# Nanobody replacements against a plasmid stabilization system protein

Target, a bacterial plasmid stabilization system protein: MLPVIYTPIAEKYFKKLKDKALKKVFKEAVLNIRKNPAIGQVKTGDLSGLYSLDIYHNHTNYELAYRISKLENGDMVVIIMAGTRENFYKELKRYLFR

Starting nanobody, numbered sequentially along its chain: EVQLVESGGGLVKPGGSLRLSCAASGFTFSDYFMAWFRQAPGKEREFVSAIAPDGRTDYARSVKGRFTISRDNAKNSLYLQMNSLRAEDTAVYYCAAATYSVRRGYSEAYKYWGQGTLVTVSS

Modelled complex:
Amino acid sequence: MLPVIYTPIAEKYFKKLKDKALKKVFKEAVLNIRKNPAIGQVKTGDLSGLYSLDIYHNHTNYELAYRISKLENGDMVVIIMAGTRENFYKELKRYLFR
Amino acid sequence: EVQLVESGGGLVKPGGSLRLSCAASGFTFSDYFMAWFRQAPGKEREFVSAIAPDGRTDYARSVKGRFTISRDNAKNSLYLQMNSLRAEDTAVYYCAAATYSVRRGYSEAYKYWGQGTLVTVSS
């Protein structure tokens, strides 16, 4: 199981998240990414090198974006951003390319 | 308690049709990504088709154009219409569920599984 770190924006999102059931869904998704990071959808274009998962919860579509970083002793998962699908990729590009 | 129960399997001649059903209970079906997998004797389980909560679909190349996945969120049911069946479609077919989109071929990320229903395509 790979190690994981969260960016500040991802950490802030999860800290503010009040829906415990949704938080559990995100926790399970992160665990499965750590077991096999290839399970996510491969992004292309400006977002090449990133992966994402779609999550539905209470009829709302959420996204989770991550990448794999190489470390001296192995690979690491970097959780970049999570949030609702609406405007998610616009916000992700703003964060990455500011 | 989460349950996925497949039905509709049976014996059919080549070129025939079958419709598989998967009845779901114990979770909010409309939020789950649903899939069909199959496993032939002596082979690894393989991806057949998937459908997202919003109805977006994906198909294995070997079944595209012949099989149709669908869901009825009001009835908590997943379906697989199988047309133009071939001998190589003979397998146990499994219904599976996940809380997030799963890249094709990564069956380990599906949280819930049914018991399977046998489809035999033979003269």

All structures and binding outcomes here are computer predictions, not measurements.

## Aspartate 54 to tyrosine

The starting design is the first reference. Its Asp54, in CDR2, touches and hydrogen-bonds to target Tyr56. Does changing aspartate 54 to tyrosine make the modelled binder less sticky?

No, it is predicted to become stickier, and the replacement is kept. Tyr54 lies against target Tyr56 and Asn61 and hydrogen-bonds to the target's own Asp54. Its long aromatic side chain probably fits this patch better.

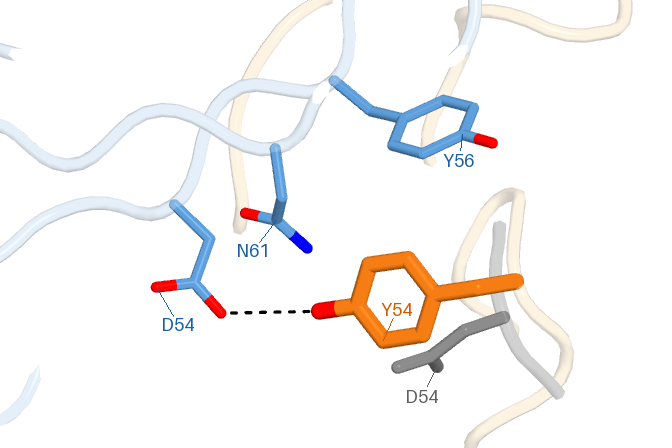
Aspartate 54 (gray) to tyrosine (orange), with target Asp54, Tyr56 and Asn61 in blue. Throughout, dashed lines are the polar contacts of just the one model drawn; the description keeps to bonds found in a majority of the models.

## Proline 53 to leucine and tyrosine 100 to asparagine

Binder Pro53 touches target Tyr56, while Tyr100, in CDR3, contacts target Ala29, Ile39 and Leu53 and hydrogen-bonds to Asn32. What word describes the predicted binding consequence of changing proline 53 to leucine and tyrosine 100 to asparagine?

Decline, and a large one. The binder cannot be placed reliably. Losing the ring from a hydrophobic patch may be responsible, but the two replacements are not separated.

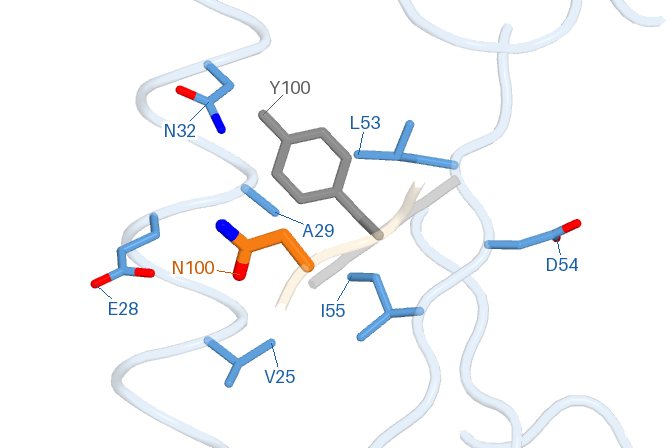
Tyrosine 100 to asparagine, with target Ala29, Asn32 and Leu53.

## Aspartate 31 to asparagine

Binder Asp31, in CDR1, touches target His57 and hydrogen-bonds to the backbone of Asn58. How does aspartate 31 to asparagine affect predicted recognition?

Modelled recognition improves, and this variant becomes the reference. Asn31 keeps those contacts and adds a hydrogen bond to the target's Asn58 side chain. Shedding the negative charge while staying polar may be what helps.

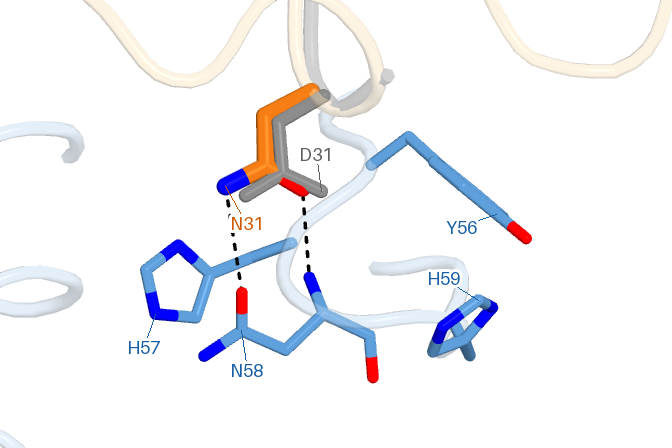
Aspartate 31 to asparagine, with target His57 and Asn58.

## Arginine 103 to asparagine

Binder Arg103, in CDR3, lies along target Ile39 and Gly40 and hydrogen-bonds to the backbones of Ala38 and Ile39. Is the predicted effect of arginine 103 to asparagine on affinity positive, negative or null?

Strongly negative. Asn103 preserves the hydrogen bonds but no longer reaches target Gly40, suggesting that arginine's length, and perhaps its charge, matters.

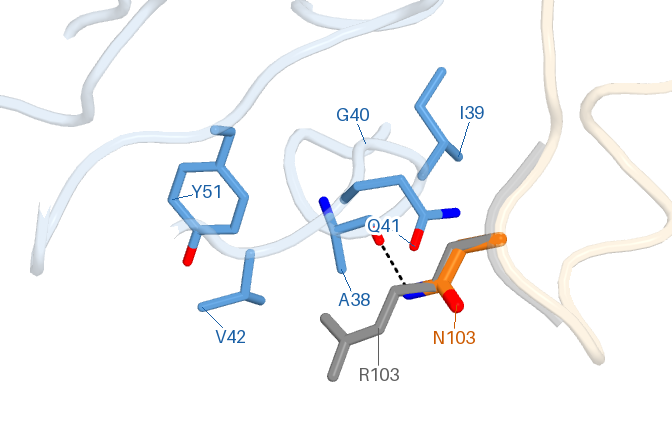
Arginine 103 to asparagine, with target Ala38, Ile39 and Gly40.

## Arginine 103 to tryptophan

The reference retains Arg103 along target Ala38, Ile39 and Gly40. Does arginine 103 to tryptophan lose or gain predicted affinity?

It loses a great deal. Trp103 keeps the backbone pairing with target Ile39, but leans on Gln41 and gives up the bond to Ala38. A rigid ring apparently cannot follow arginine's path.

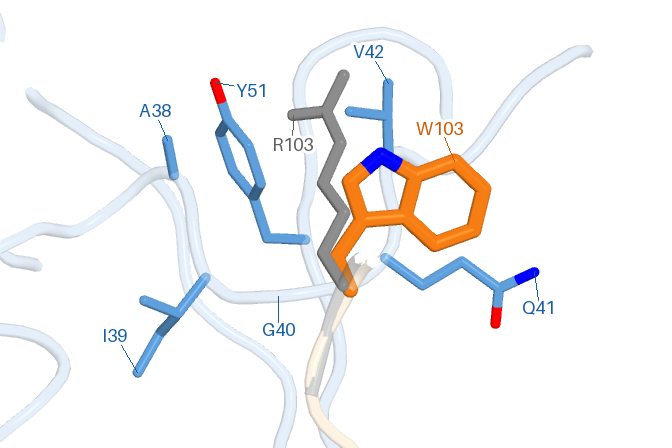
Arginine 103 to tryptophan, with target Ala38, Ile39 and Gln41.

## Tyrosine 100 to histidine and alanine 109 to glutamate

Binder Tyr100 sits among target Ala29, Asn32, Ile39 and Leu53, and binder Ala109 also touches that isoleucine. Does tyrosine 100 to histidine, with alanine 109 to glutamate, bring stronger predicted binding than the reference?

No, computed binding weakens sharply, and no dependable arrangement emerges. A smaller, more polar ring and a charge beside target Ile39 could each disturb this hydrophobic surface.

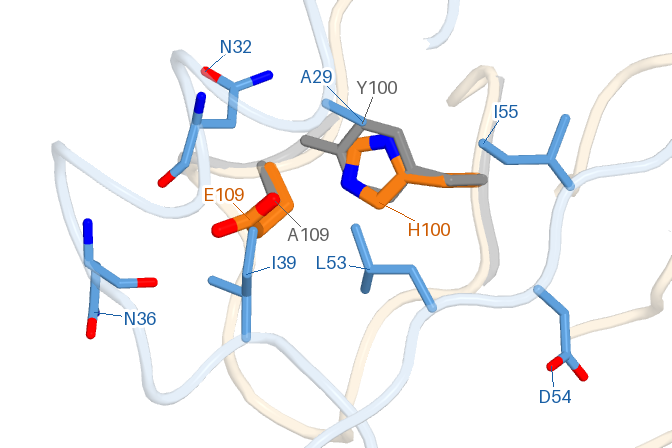
Tyrosine 100 to histidine and alanine 109 to glutamate, overlaid on the reference pose, with target Asn32, Ile39 and Leu53.

## Tyrosine 100 to arginine and valine 102 to isoleucine

Binder Tyr100 covers the same patch, while nearby Val102 only grazes target Ile39 and Gln41. With tyrosine 100 to arginine and valine 102 to isoleucine, is the modelled binder less sticky?

Yes, it is predicted to be far less sticky, and its position becomes uncertain. Every variant lacking Tyr100 has fared badly, which points to that ring, although each carries a second replacement.

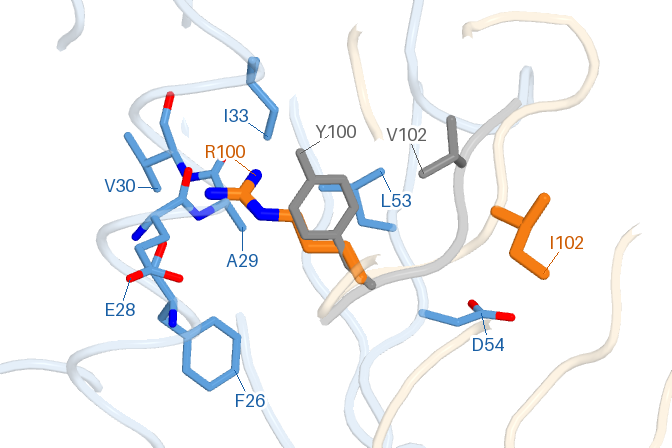
Tyrosine 100 to arginine and valine 102 to isoleucine, overlaid on the reference pose, with target Glu28, Ala29 and Leu53.

## Tyrosine 106 to methionine

Binder Tyr106, in CDR3, rests against target Asn36, Ala38 and Ile39. What does tyrosine 106 to methionine mean for predicted binding?

Decline. Met106 touches only target Ile39, so a narrow, flexible chain probably covers this surface less well than tyrosine.

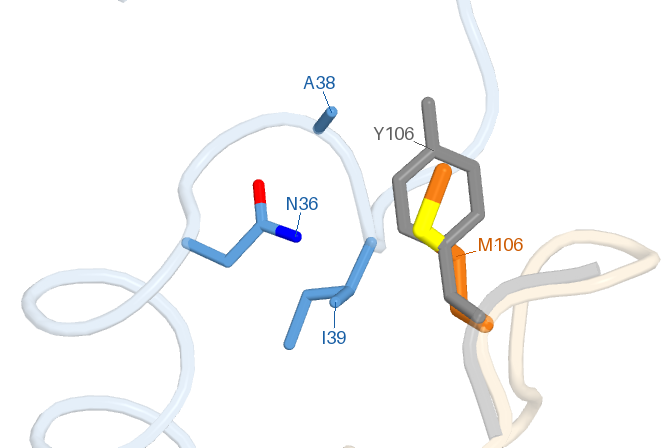
Tyrosine 106 to methionine, with target Asn36, Ala38 and Ile39.

## Threonine 99 to aspartate

Binder Thr99, in CDR3, touches Val25 on a target helix. What does threonine 99 to aspartate do to predicted recognition?

It looks essentially the same, and the reference keeps threonine. Asp99 still touches target Val25 but approaches the like-charged Glu28, and binder Tyr100 loses contact with target Ile39. The model appears to tolerate both changes.

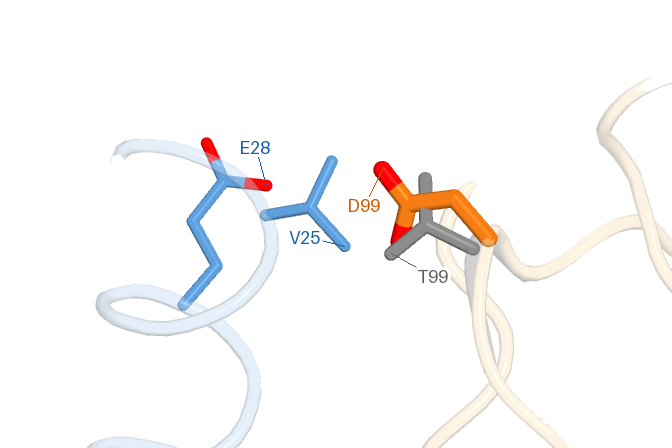
Threonine 99 to aspartate, with target Val25 and Glu28.

## Tyrosine 54 to histidine

Binder Tyr54 lies against target Tyr56 and hydrogen-bonds to target Asp54. Is tyrosine 54 to histidine positive, negative or null for computed affinity?

Negative, by a wide margin. His54 loses the hydrogen bond and only brushes target Tyr56 and Asn61. Tyrosine's advantage therefore seems to involve its reach, beyond simply removing the original charge.

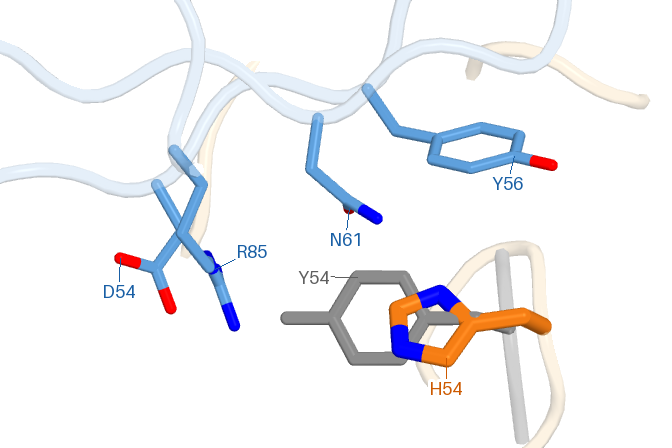
Tyrosine 54 to histidine, with target Asp54, Tyr56 and Asn61.

## Asparagine 31 to isoleucine

Binder Asn31 touches target His57 and hydrogen-bonds to the backbone and side chain of Asn58. Is asparagine 31 to isoleucine expected to lose or gain affinity?

It loses heavily in the prediction. Ile31 meets target Tyr56 instead, and its hydrocarbon side chain cannot hydrogen-bond to Asn58. New CDR3 contacts with target Glu28, Gln41 and Val42 apparently fail to compensate.

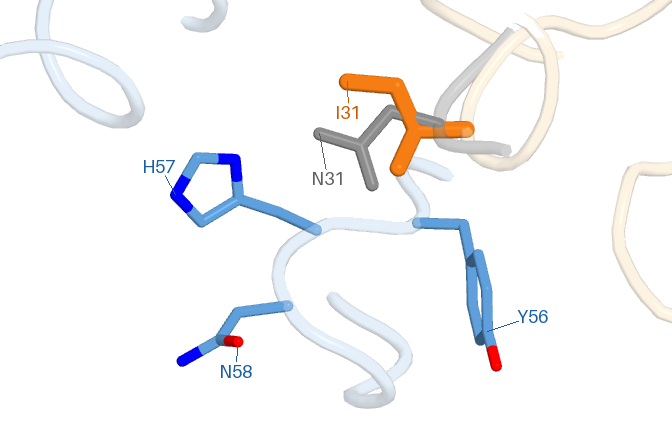
Asparagine 31 to isoleucine, with target Tyr56, His57 and Asn58.

## Asparagine 31 to leucine

The reference still holds target His57 and Asn58 through its Asn31. Does asparagine 31 to leucine strengthen predicted binding?

No, modelled binding weakens greatly, and the complex is too uncertain to read contacts from. Leucine resembles asparagine in shape, so the missing polar group is the likely cause.

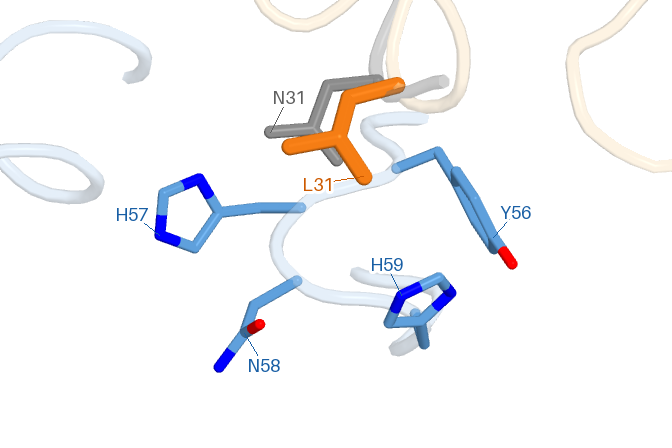
Asparagine 31 to leucine, with target His57 and Asn58.

## Asparagine 31 to histidine

Binder Asn31 offers its amide to target Asn58 while touching His57. With asparagine 31 to histidine, does the modelled binder become less sticky?

No, it is predicted to be about equally sticky, and Asn31 stays. His31 retains the contact with target His57 and the bond to the Asn58 backbone. The bond to that residue's side chain thus seems dispensable.

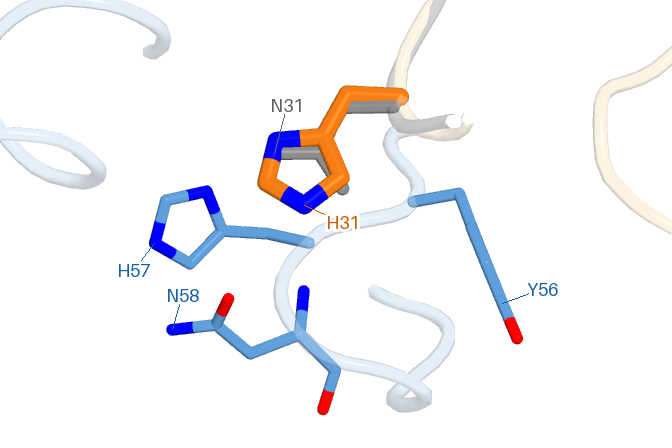
Asparagine 31 to histidine, with target Tyr56, His57 and Asn58.

## Tyrosine 106 to tryptophan

Binder Tyr106 spans target Asn36, Ala38 and Ile39. Which word sums up predicted binding after changing tyrosine 106 to tryptophan?

Decline, and a steep one. Trp106 keeps target Asn36 and Ala38 but loses Ile39, and binder Glu108 loses its hydrogen bond to target Asn36. Taken with the methionine result, this suggests that tyrosine's particular shape suits the site.

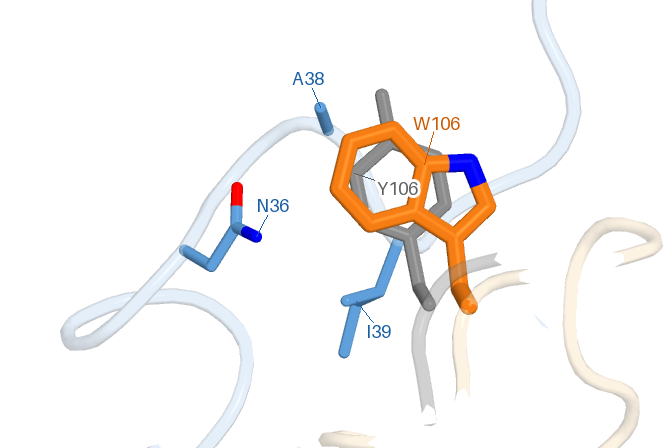
Tyrosine 106 to tryptophan, with target Asn36, Ala38 and Ile39.

## Phenylalanine 33 to tyrosine and serine 101 to asparagine

Binder Phe33, in CDR1, touches Asp54 and Ile55 on a target strand, and binder Ser101, in CDR3, hydrogen-bonds to that aspartate's backbone. How do phenylalanine 33 to tyrosine and serine 101 to asparagine together affect predicted recognition?

Recognition improves in the model, and both replacements enter the reference. Tyr33 adds contact with target Tyr56. Asn101 keeps serine's hydrogen bonds and adds others to target Gln41 and the Asp54 side chain. Meanwhile, binder Tyr54 loses its bond to that aspartate, and binder Tyr100 sits less closely against target Asn32. The richer network along the strand probably outweighs these losses, though neither replacement can be credited alone.

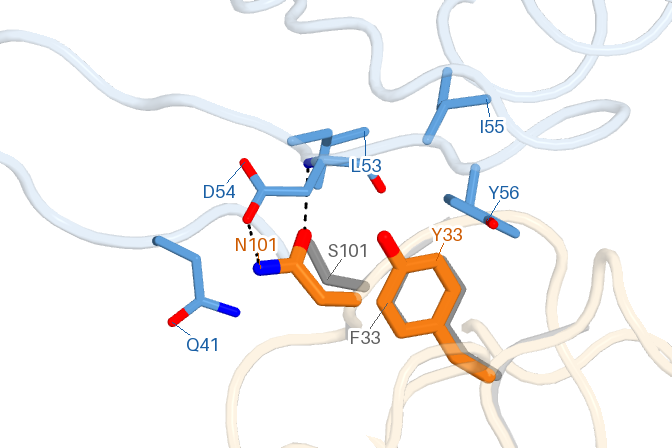
Serine 101 to asparagine and phenylalanine 33 to tyrosine, with target Gln41, Asp54, Ile55 and Tyr56.

## Asparagine 31 to tyrosine

Binder Asn31 still touches target His57 and hydrogen-bonds to Asn58. Is the expected effect of asparagine 31 to tyrosine on affinity positive, negative or null?

Roughly null, so asparagine remains. Tyr31 rests against both target residues and preserves the bond to the Asn58 backbone. As with histidine, a ring seems acceptable if that bond survives.

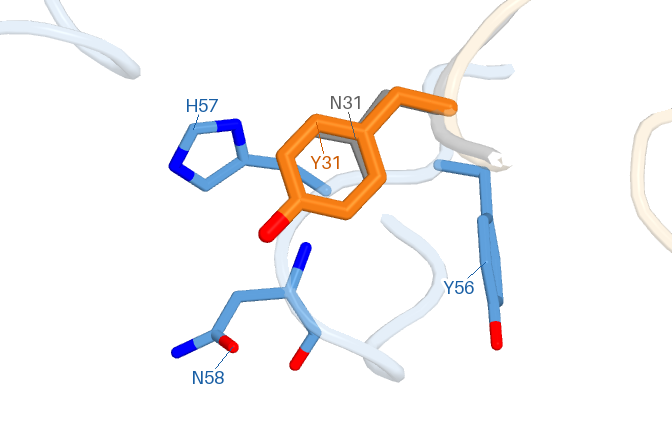
Asparagine 31 to tyrosine, with target Tyr56, His57 and Asn58.

## Asparagine 101 to tyrosine

Binder Asn101 links target Gln41 and Asp54 through hydrogen bonds. Relative to the reference, does asparagine 101 to tyrosine lose or gain computed affinity?

It suffers a large predicted loss. Tyr101 touches target Gln41, but of its hydrogen bonds only the backbone pairing with Asp54 remains. Binder Tyr33 leaves target Asp54 and Ile55, and binder Arg103 trades its backbone pairing with target Ile39 for a bond to Gly40. The bulky ring probably displaces its neighbours.

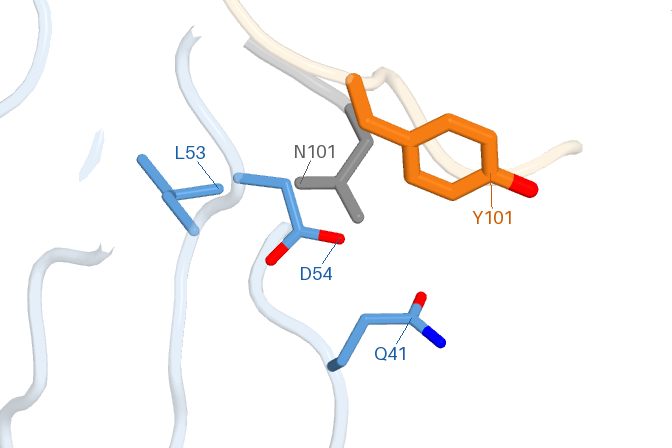
Asparagine 101 to tyrosine, with target Gln41, Leu53 and Asp54.

## Threonine 99 to tryptophan

Binder Thr99 contacts target Val25. Does threonine 99 to tryptophan bring stronger predicted binding than the reference?

No, computed binding weakens, even though Trp99 reaches target Lys24 and Glu28 as well as Val25. The contacts do not explain this result.

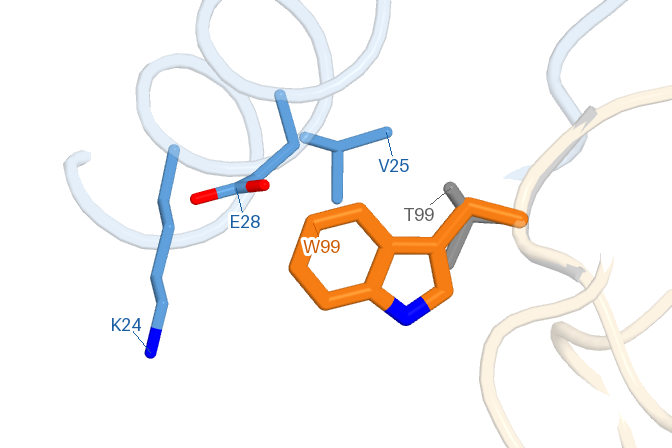
Threonine 99 to tryptophan, with target Lys24, Val25 and Glu28.

## The resulting design

The best design combines aspartate 54 to tyrosine, aspartate 31 to asparagine, phenylalanine 33 to tyrosine and serine 101 to asparagine. It is predicted to bind far better than the starting nanobody, and its interface is modelled with confidence.

Its sequence: EVQLVESGGGLVKPGGSLRLSCAASGFTFSNYYMAWFRQAPGKEREFVSAIAPYGRTDYARSVKGRFTISRDNAKNSLYLQMNSLRAEDTAVYYCAAATYNVRRGYSEAYKYWGQGTLVTVSS

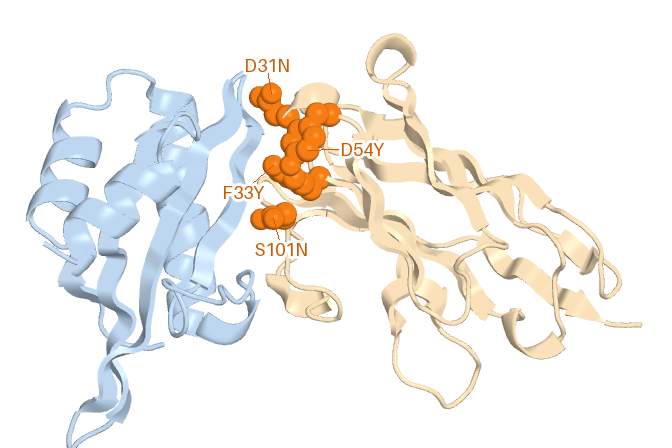
The whole final complex, with the target pale blue, the binder pale orange and the side chains that differ from the start as orange spheres.

## What this target wants from a binder

Along the target strand from Leu53 to His57, the predictions favor aromatic contact combined with hydrogen bonding. Binder tyrosines at 33 and 54 meet target Tyr56, while a compact polar residue, binder Asn101, bridges target Asp54 and Gln41. Binder position 31 does best with an uncharged side chain that can hydrogen-bond to the target's Asn58 backbone: asparagine, histidine or tyrosine.

Around target Ile39, the predictions favor keeping the binder's Tyr106 and its long, flexible Arg103. Binder Tyr100 also appears important against target Ala29 and Leu53, although it is never replaced alone. Binder Glu108 bonds to target Asn36 and binder Lys111 forms a salt bridge with target Glu28, but their contributions are untested.

In the binder, the predictions disfavor isoleucine or leucine at 31, histidine at 54, tyrosine at 101, asparagine at 103, methionine at 106, and tryptophan at 99, 103 or 106. Extra bulk does not by itself improve modelled binding, even when it touches more of the target.